# Minibinder variants against a Mycobacteroides abscessus DUF3846 domain-containing protein

Target sequence: MSVGISIPSDDKESLVVKNFHSLGDYQCAVGGYIEAIGLGHHGLGFFANEEAKLIGLRFNWRATTLWWLHQFPDRSNDVICGDVVLVGPADDRGATQSVPRSFRLLLLNSSTYAVEVSETEATGWQRARHEFADYFDACSWGLDFAWRQPTIKQIRVVAVT

Starting binder: MSYRERIREILEKLFEKLKKEYDVGPEEESKFQPILIRAYGSLSDDEEELEEDFREEFEEKLS

Computed backbone of the complex, before any changes:
Amino acid sequence: MSVGISIPSDDKESLVVKNFHSLGDYQCAVGGYIEAIGLGHHGLGFFANEEAKLIGLRFNWRATTLWWLHQFPDRSNDVICGDVVLVGPADDRGATQSVPRSFRLLLLNSSTYAVEVSETEATGWQRARHEFADYFDACSWGLDFAWRQPTIKQIRVVAVT
Amino acid sequence: MSYRERIREILEKLFEKLKKEYDVGPEEESKFQPILIRAYGSLSDDEEELEEDFREEFEEKLS
């Protein structure tokens, strides 16, 4: 059993925290067989419908934007389609782990977000002045901001207070 | 309607307009969708400027 976060492709639908007990639970959540999409070095990932683009599922801007945030500074020209489940890293036996509690709190228990950037891996984070009520709006703005400035090496979205 | 929602409506209308203009069908829509998603972060409601940028990117994808 692991804690995941459903991210519907319809952005009028809220994120949903769920307990997932089996492969069938993940398949039900995405509406088909799953494929795994890695977000980055921390082992976060999505489960998505493996046929999403083939069967014409709606693009998922929240999942796509979060994925691109974790790819930064790389700039993807690919999108994620359909409902997805955000999952944690696999353990040594390949079992999917829960999304870390700190990240669940960031997504679900915060009301105000800010973008922070770093120009080198050795320097501290600098906070931009814009604040957002929606995590994914912060991600979208942050990517646009950071892509315009080639000296930025890292980006993150944090809760304010 | 929030400012963010208004911006997204402008961008989505523009995206639909240009899909029709350049005859982009459902099979190729995903090739162009990154243009829309990247624009969500601009916070701009200058429709003339946005349209110029979208046209340039659409033509680039078609070339």

All structures and binding effects described here were computed, not measured.

## Tyr40→Leu + Leu43→Ile

Binder Tyr40, in helix 2, packed against target Trp61, and Leu43, in the following loop, against target Trp141. The variant replacing them with Leu and Ile scored far below the starting design. No reliable complex was predicted. Losing the aromatic ring may have mattered, but the changes were not separated.

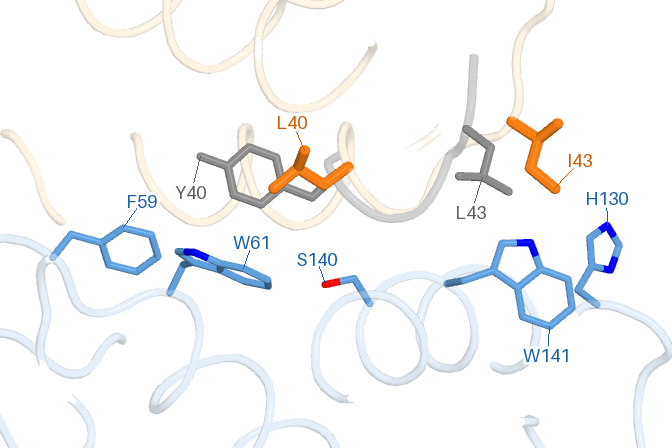
Tyr40→Leu and Leu43→Ile near target Trp61 and Trp141, with old side chains gray, new ones orange and target residues blue. Dashes in these pictures mark polar contacts in a single prediction; a bond that most other predictions lack is treated as absent in the text.

## Gly41→Ala

Binder Gly41, in helix 2, grazed target Ser140, Trp141 and Asp144. Alanine scored below the incumbent, still the starting design. Its placement was uncertain, perhaps because even a methyl group crowded this close approach.

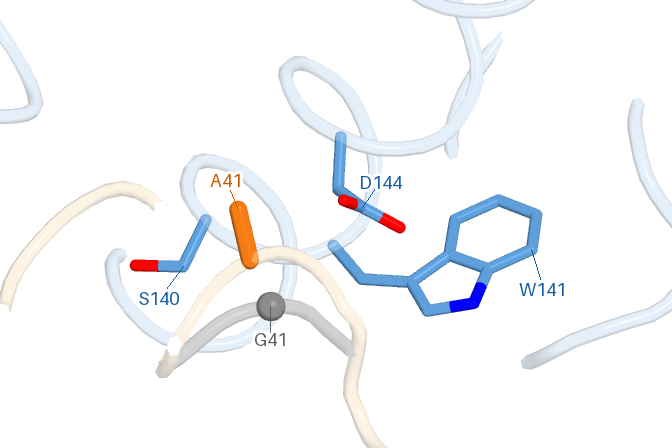
Gly41→Ala, overlaid on the earlier pose, near target Ser140, Trp141 and Asp144.

## Pro34→Asp

In helix 2, binder Pro34 rested against target Trp68, Asn77 and Val79. With aspartate, the design scored far below the incumbent. It had no dependable pose; a carboxylate was probably costly to bury in this partly hydrophobic patch.

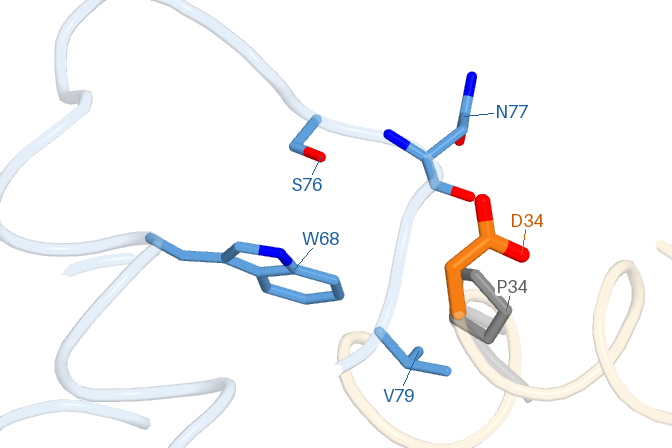
Pro34→Asp, overlaid on the earlier pose, near target Trp68, Asn77 and Val79.

## Arg4→Gln

Binder Arg4, in helix 1, packed against target Asp137 and formed a salt bridge with it. The glutamine variant scored above the incumbent and replaced it.

Gln4 retained only the packing. Binder Glu29 and Ser30 took over from Leu36 and Ile37 against target Phe59, binder Gln33 reached target Val79, and binder Arg8 lost its bridge to target Asp11. These contacts did not readily explain the gain.

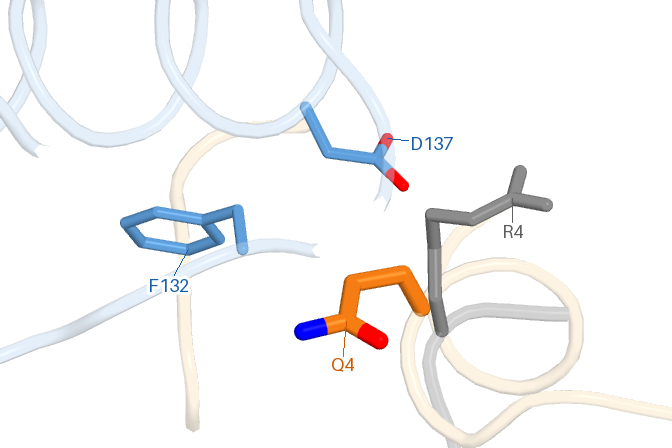
Arg4→Gln near target Phe132 and Asp137.

## Arg38→Lys

Binder Arg38, in helix 2, packed against target Trp68, Trp147 and the like-charged Arg75, and hydrogen-bonded to the target's Ser76 backbone. Lysine scored below the incumbent.

Lys38 kept both tryptophan contacts but hydrogen-bonded to target Asn77 instead. The pose shifted, and binder Glu29 and Ser30 left target Phe59. Charge alone apparently could not replace arginine's flat guanidinium group.

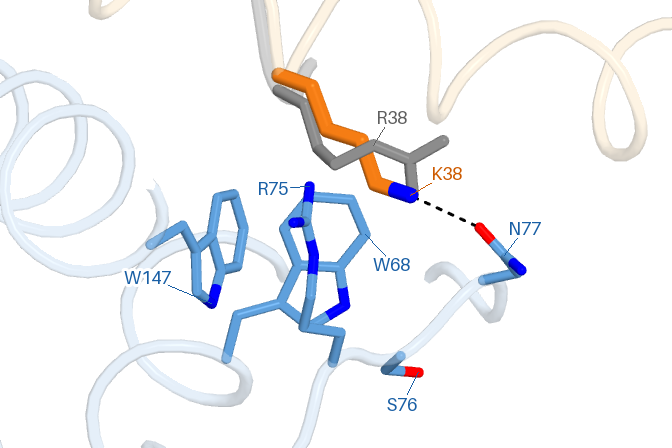
Arg38→Lys near target Trp68, Arg75, Ser76, Asn77 and Trp147.

## Arg8→Glu + Leu43→Phe

Binder Arg8, in helix 1, touched target Trp61 and formed a salt bridge with Asp137, while binder Leu43 lay against target His130 and Trp141. Together, Glu8 and Phe43 scored far below the incumbent. No credible pose emerged. Repulsion from target Asp137 was plausible, although the bulkier phenylalanine could also have contributed.

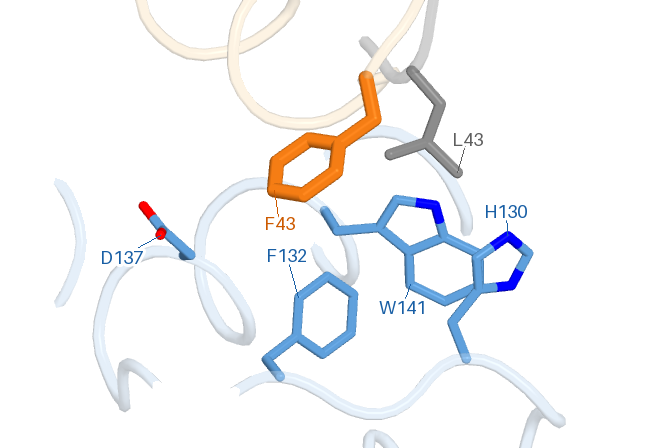
Leu43→Phe near target His130 and Trp141.

## Arg38→Tyr + Tyr40→Ser

This variant replaced binder Arg38, beside target Trp68, Arg75, Ser76 and Trp147, and Tyr40, against target Trp61. It scored far below the incumbent. The complex could not be modelled reliably, and losing either the guanidinium or the ring at position 40 might have been responsible.

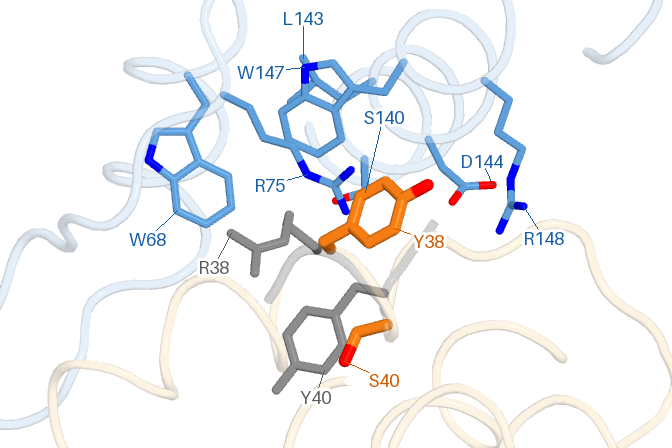
Arg38→Tyr and Tyr40→Ser, overlaid on the earlier pose, near target Trp68, Arg75, Ser140 and Trp147.

## Ser30→Pro + Pro34→Ala

Within binder helix 2, Ser30 touched target Phe59, and Pro34 touched target Trp68, Asn77 and Val79. Scoring far above the incumbent, the Pro30/Ala34 variant was carried forward.

Pro30 only brushed target Lys53, Asn77 and Val79, while Ala34 packed against Trp68 and Asn77. Binder Leu36 and Ile37 returned to target Phe59 as Glu29 left it, and binder Arg8 regained its bridge to target Asp11. Proline is better tolerated near a helix's start, so moving it earlier may have steadied helix 2, though neither change was tested alone.

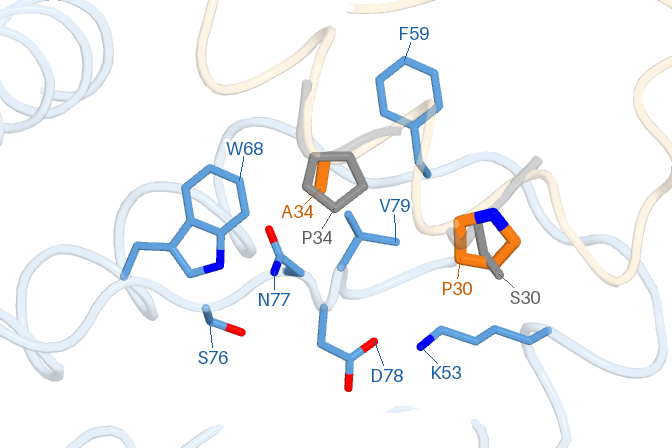
Ser30→Pro and Pro34→Ala near target Lys53, Phe59, Trp68, Asn77 and Val79.

## Arg8→Tyr + Arg38→Phe

Binder Arg8 bridged target Asp11 and Asp137 and touched Trp61. Binder Arg38 now hydrogen-bonded to both target Ser76 and Asn77, besides its packing. Making both positions aromatic gave a design that scored far below the incumbent. Its pose was unreliable, possibly reflecting lost polar contacts at either site.

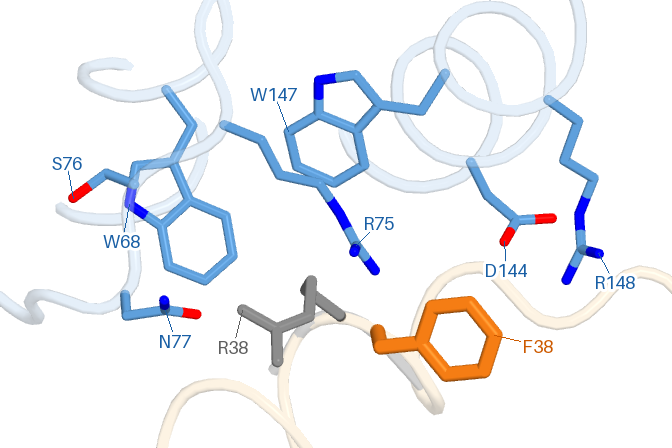
Arg38→Phe, overlaid on the earlier pose, near target Trp68, Ser76, Asn77 and Trp147.

## Arg38→Lys with Pro30 and Ala34 present

Lysine again replaced binder Arg38, which contacted target Trp68, Arg75, Ser76, Asn77 and Trp147. This time the variant scored far below the incumbent. No trustworthy pose remained, suggesting that a single amine could not supply the guanidinium's combination of packing and hydrogen bonds.

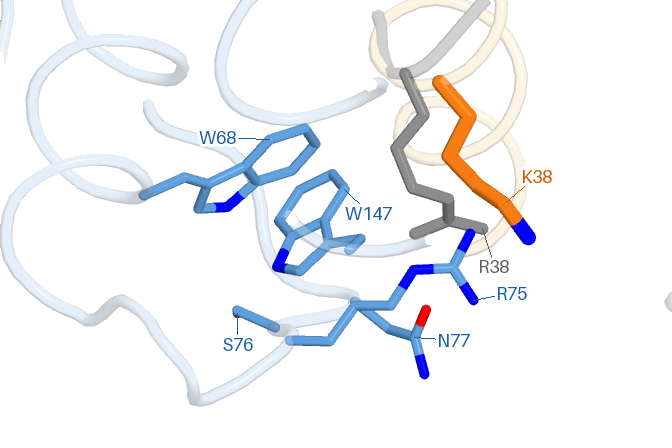
Arg38→Lys, overlaid on the earlier pose, near target Trp68, Ser76, Asn77 and Trp147.

## Leu43→Asp

The binder's loop residue Leu43 packed against target His130 and Trp141. Aspartate scored above the incumbent and was retained. Asp43 gave up His130 but stayed against Trp141 and added a hydrogen bond to it, presumably through the indole NH. That bond may have outweighed the lost packing.

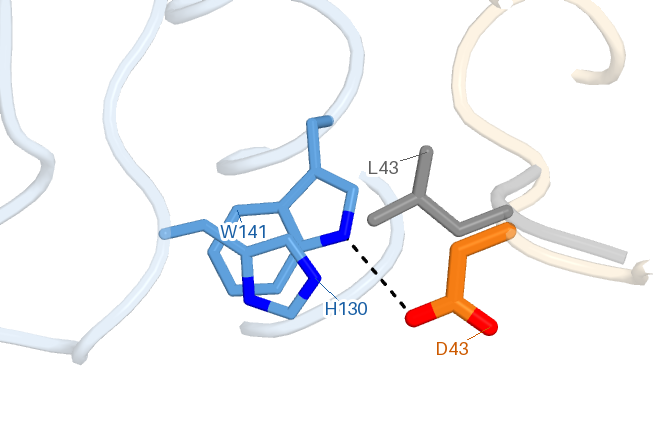
Leu43→Asp near target His130 and Trp141.

## Tyr40→Trp

Binder Tyr40 lay against target Trp61. Enlarging it to tryptophan produced a variant that scored far below the incumbent.

Trp40 touched target Phe59 as well as Trp61. However, binder Arg8 lost its bridge to target Asp11, binder Glu12 moved away from that like-charged residue, and binder Gln33 left target Val79. The larger ring may have displaced more useful contacts than it added.

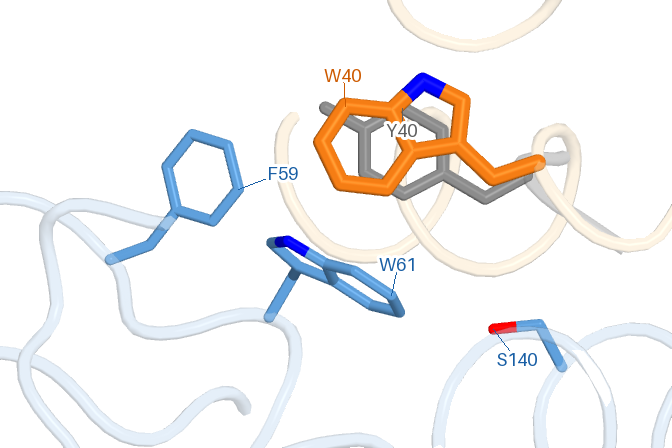
Tyr40→Trp near target Phe59, Trp61 and Ser140.

## Arg8→Glu + Gly41→Leu

Binder Arg8 paired with target Asp11 and Asp137, and the backbone of binder Gly41 hydrogen-bonded to target Ser140. The Glu8/Leu41 combination scored far below the incumbent. It could not be placed with confidence. Charge repulsion and crowding were both plausible, the latter consistent with Gly41→Ala.

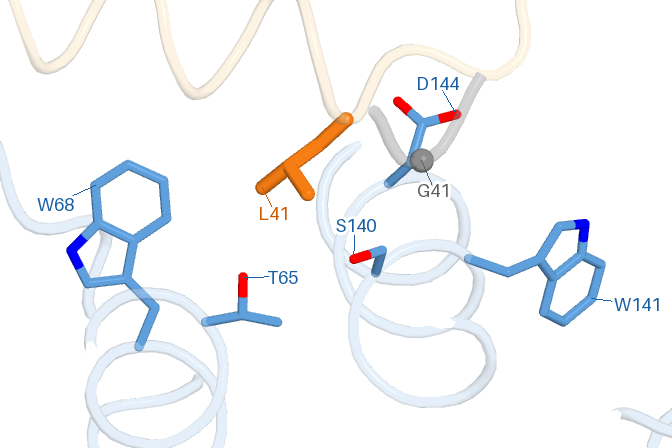
Gly41→Leu near target Ser140, Trp141 and Asp144.

## Ile37→Asn + Lys61→Ala

Binder Ile37, in helix 2, nestled among target Phe59, Trp61, Thr64, Trp68 and Val79, whereas binder Lys61, in helix 3, only skimmed target Asn77. Changed together, they scored far below the incumbent. No convincing complex formed in the model. A polar amide in the hydrophobic pocket was the likelier cause, but was not isolated.

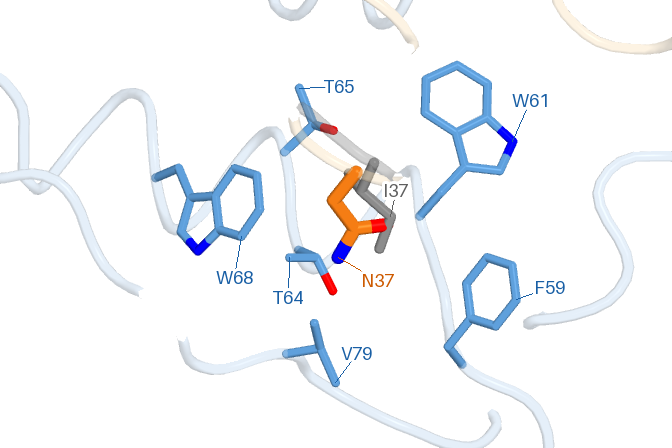
Ile37→Asn, overlaid on the earlier pose, near target Phe59, Trp61, Thr64, Trp68 and Val79.

## Arg38→Trp

Tryptophan replaced binder Arg38, which packed against target Trp68, Arg75 and Trp147 and hydrogen-bonded to Ser76 and Asn77. The result scored far below the incumbent.

Trp38 kept target Trp68, Arg75 and Ser76 and reached Leu143, but lost Trp147 and the Asn77 bond. Binder Pro30 settled against target Lys53, and binder Arg8 lost its bridge to target Asp11. Aromatic bulk seemed a poor substitute for arginine's reach and hydrogen bonding.

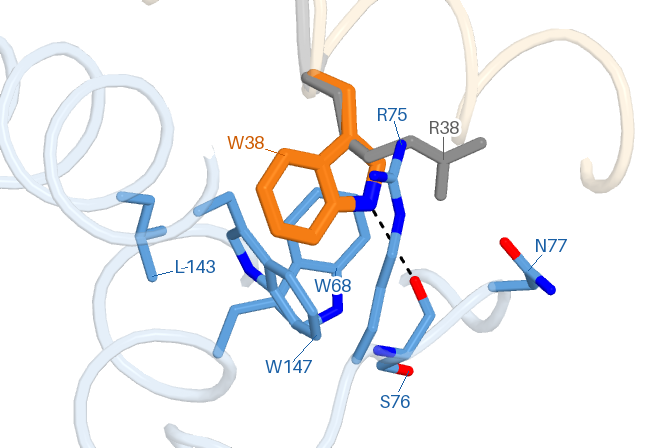
Arg38→Trp near target Trp68, Ser76, Asn77, Leu143 and Trp147.

## Glu57→Asp

Binder Glu57, in helix 3, made only glancing contact with target Arg75. Aspartate scored about level with the incumbent and was not kept. Asp57 made no persistent target contact, suggesting that this position contributed little.

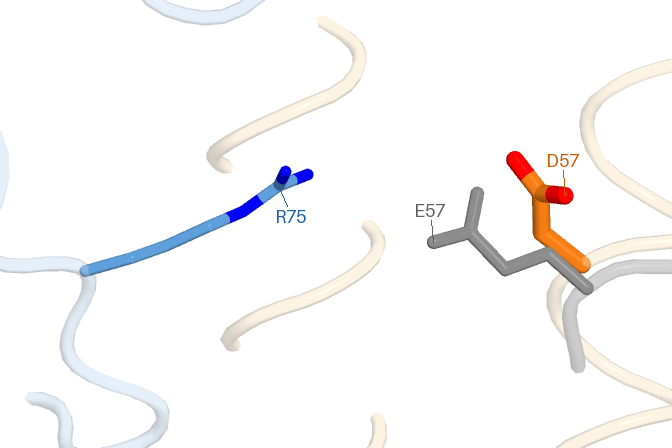
Glu57→Asp near target Arg75.

## Final design

The best design combined Arg4→Gln, Ser30→Pro, Pro34→Ala and Leu43→Asp. It scored far above the starting binder, and its interface was predicted with confidence.

Final binder: MSYQERIREILEKLFEKLKKEYDVGPEEEPKFQAILIRAYGSDSDDEEELEEDFREEFEEKLS

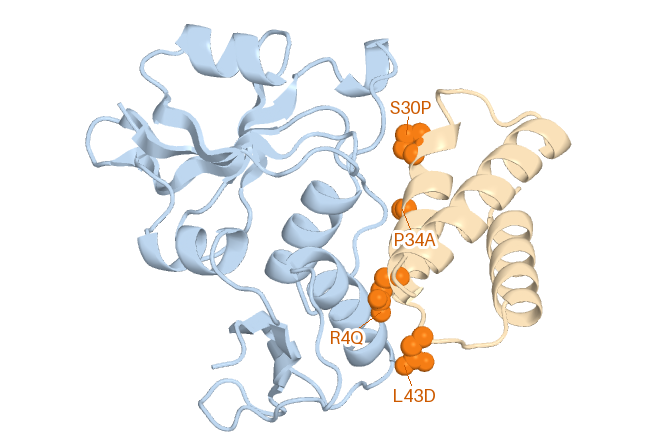
The final complex, with the target pale blue, the binder pale orange and changed side chains as orange spheres.

## What the predictions favored

Binder helix 2 carried most of the modelled interface. The predictions favored arginine at 38, against target Trp68 and Trp147 and hydrogen-bonded to Ser76 and Asn77, despite nearby Arg75. They also favored tyrosine over tryptophan at 40, against target Trp61, and glycine at 41, beside target Ser140. Small, uncharged Ala34 worked in combination with Pro30.

Hydrophobic Ile37 occupied the target's aromatic pocket, with binder Gln33 and Leu36 also covering target Phe59, and binder Arg8 paired with target Asp11 and Asp137. Keeping Ile37 and Arg8 appeared prudent, although each was changed only alongside another residue. At the edges, neutral Gln4 was preferred against target Phe132 and Asp137, and hydrogen-bonding Asp43 against target Trp141.

The predictions disfavored aspartate at binder position 34, lysine or aromatic residues at 38, extra bulk at 40 and added side chains at 41.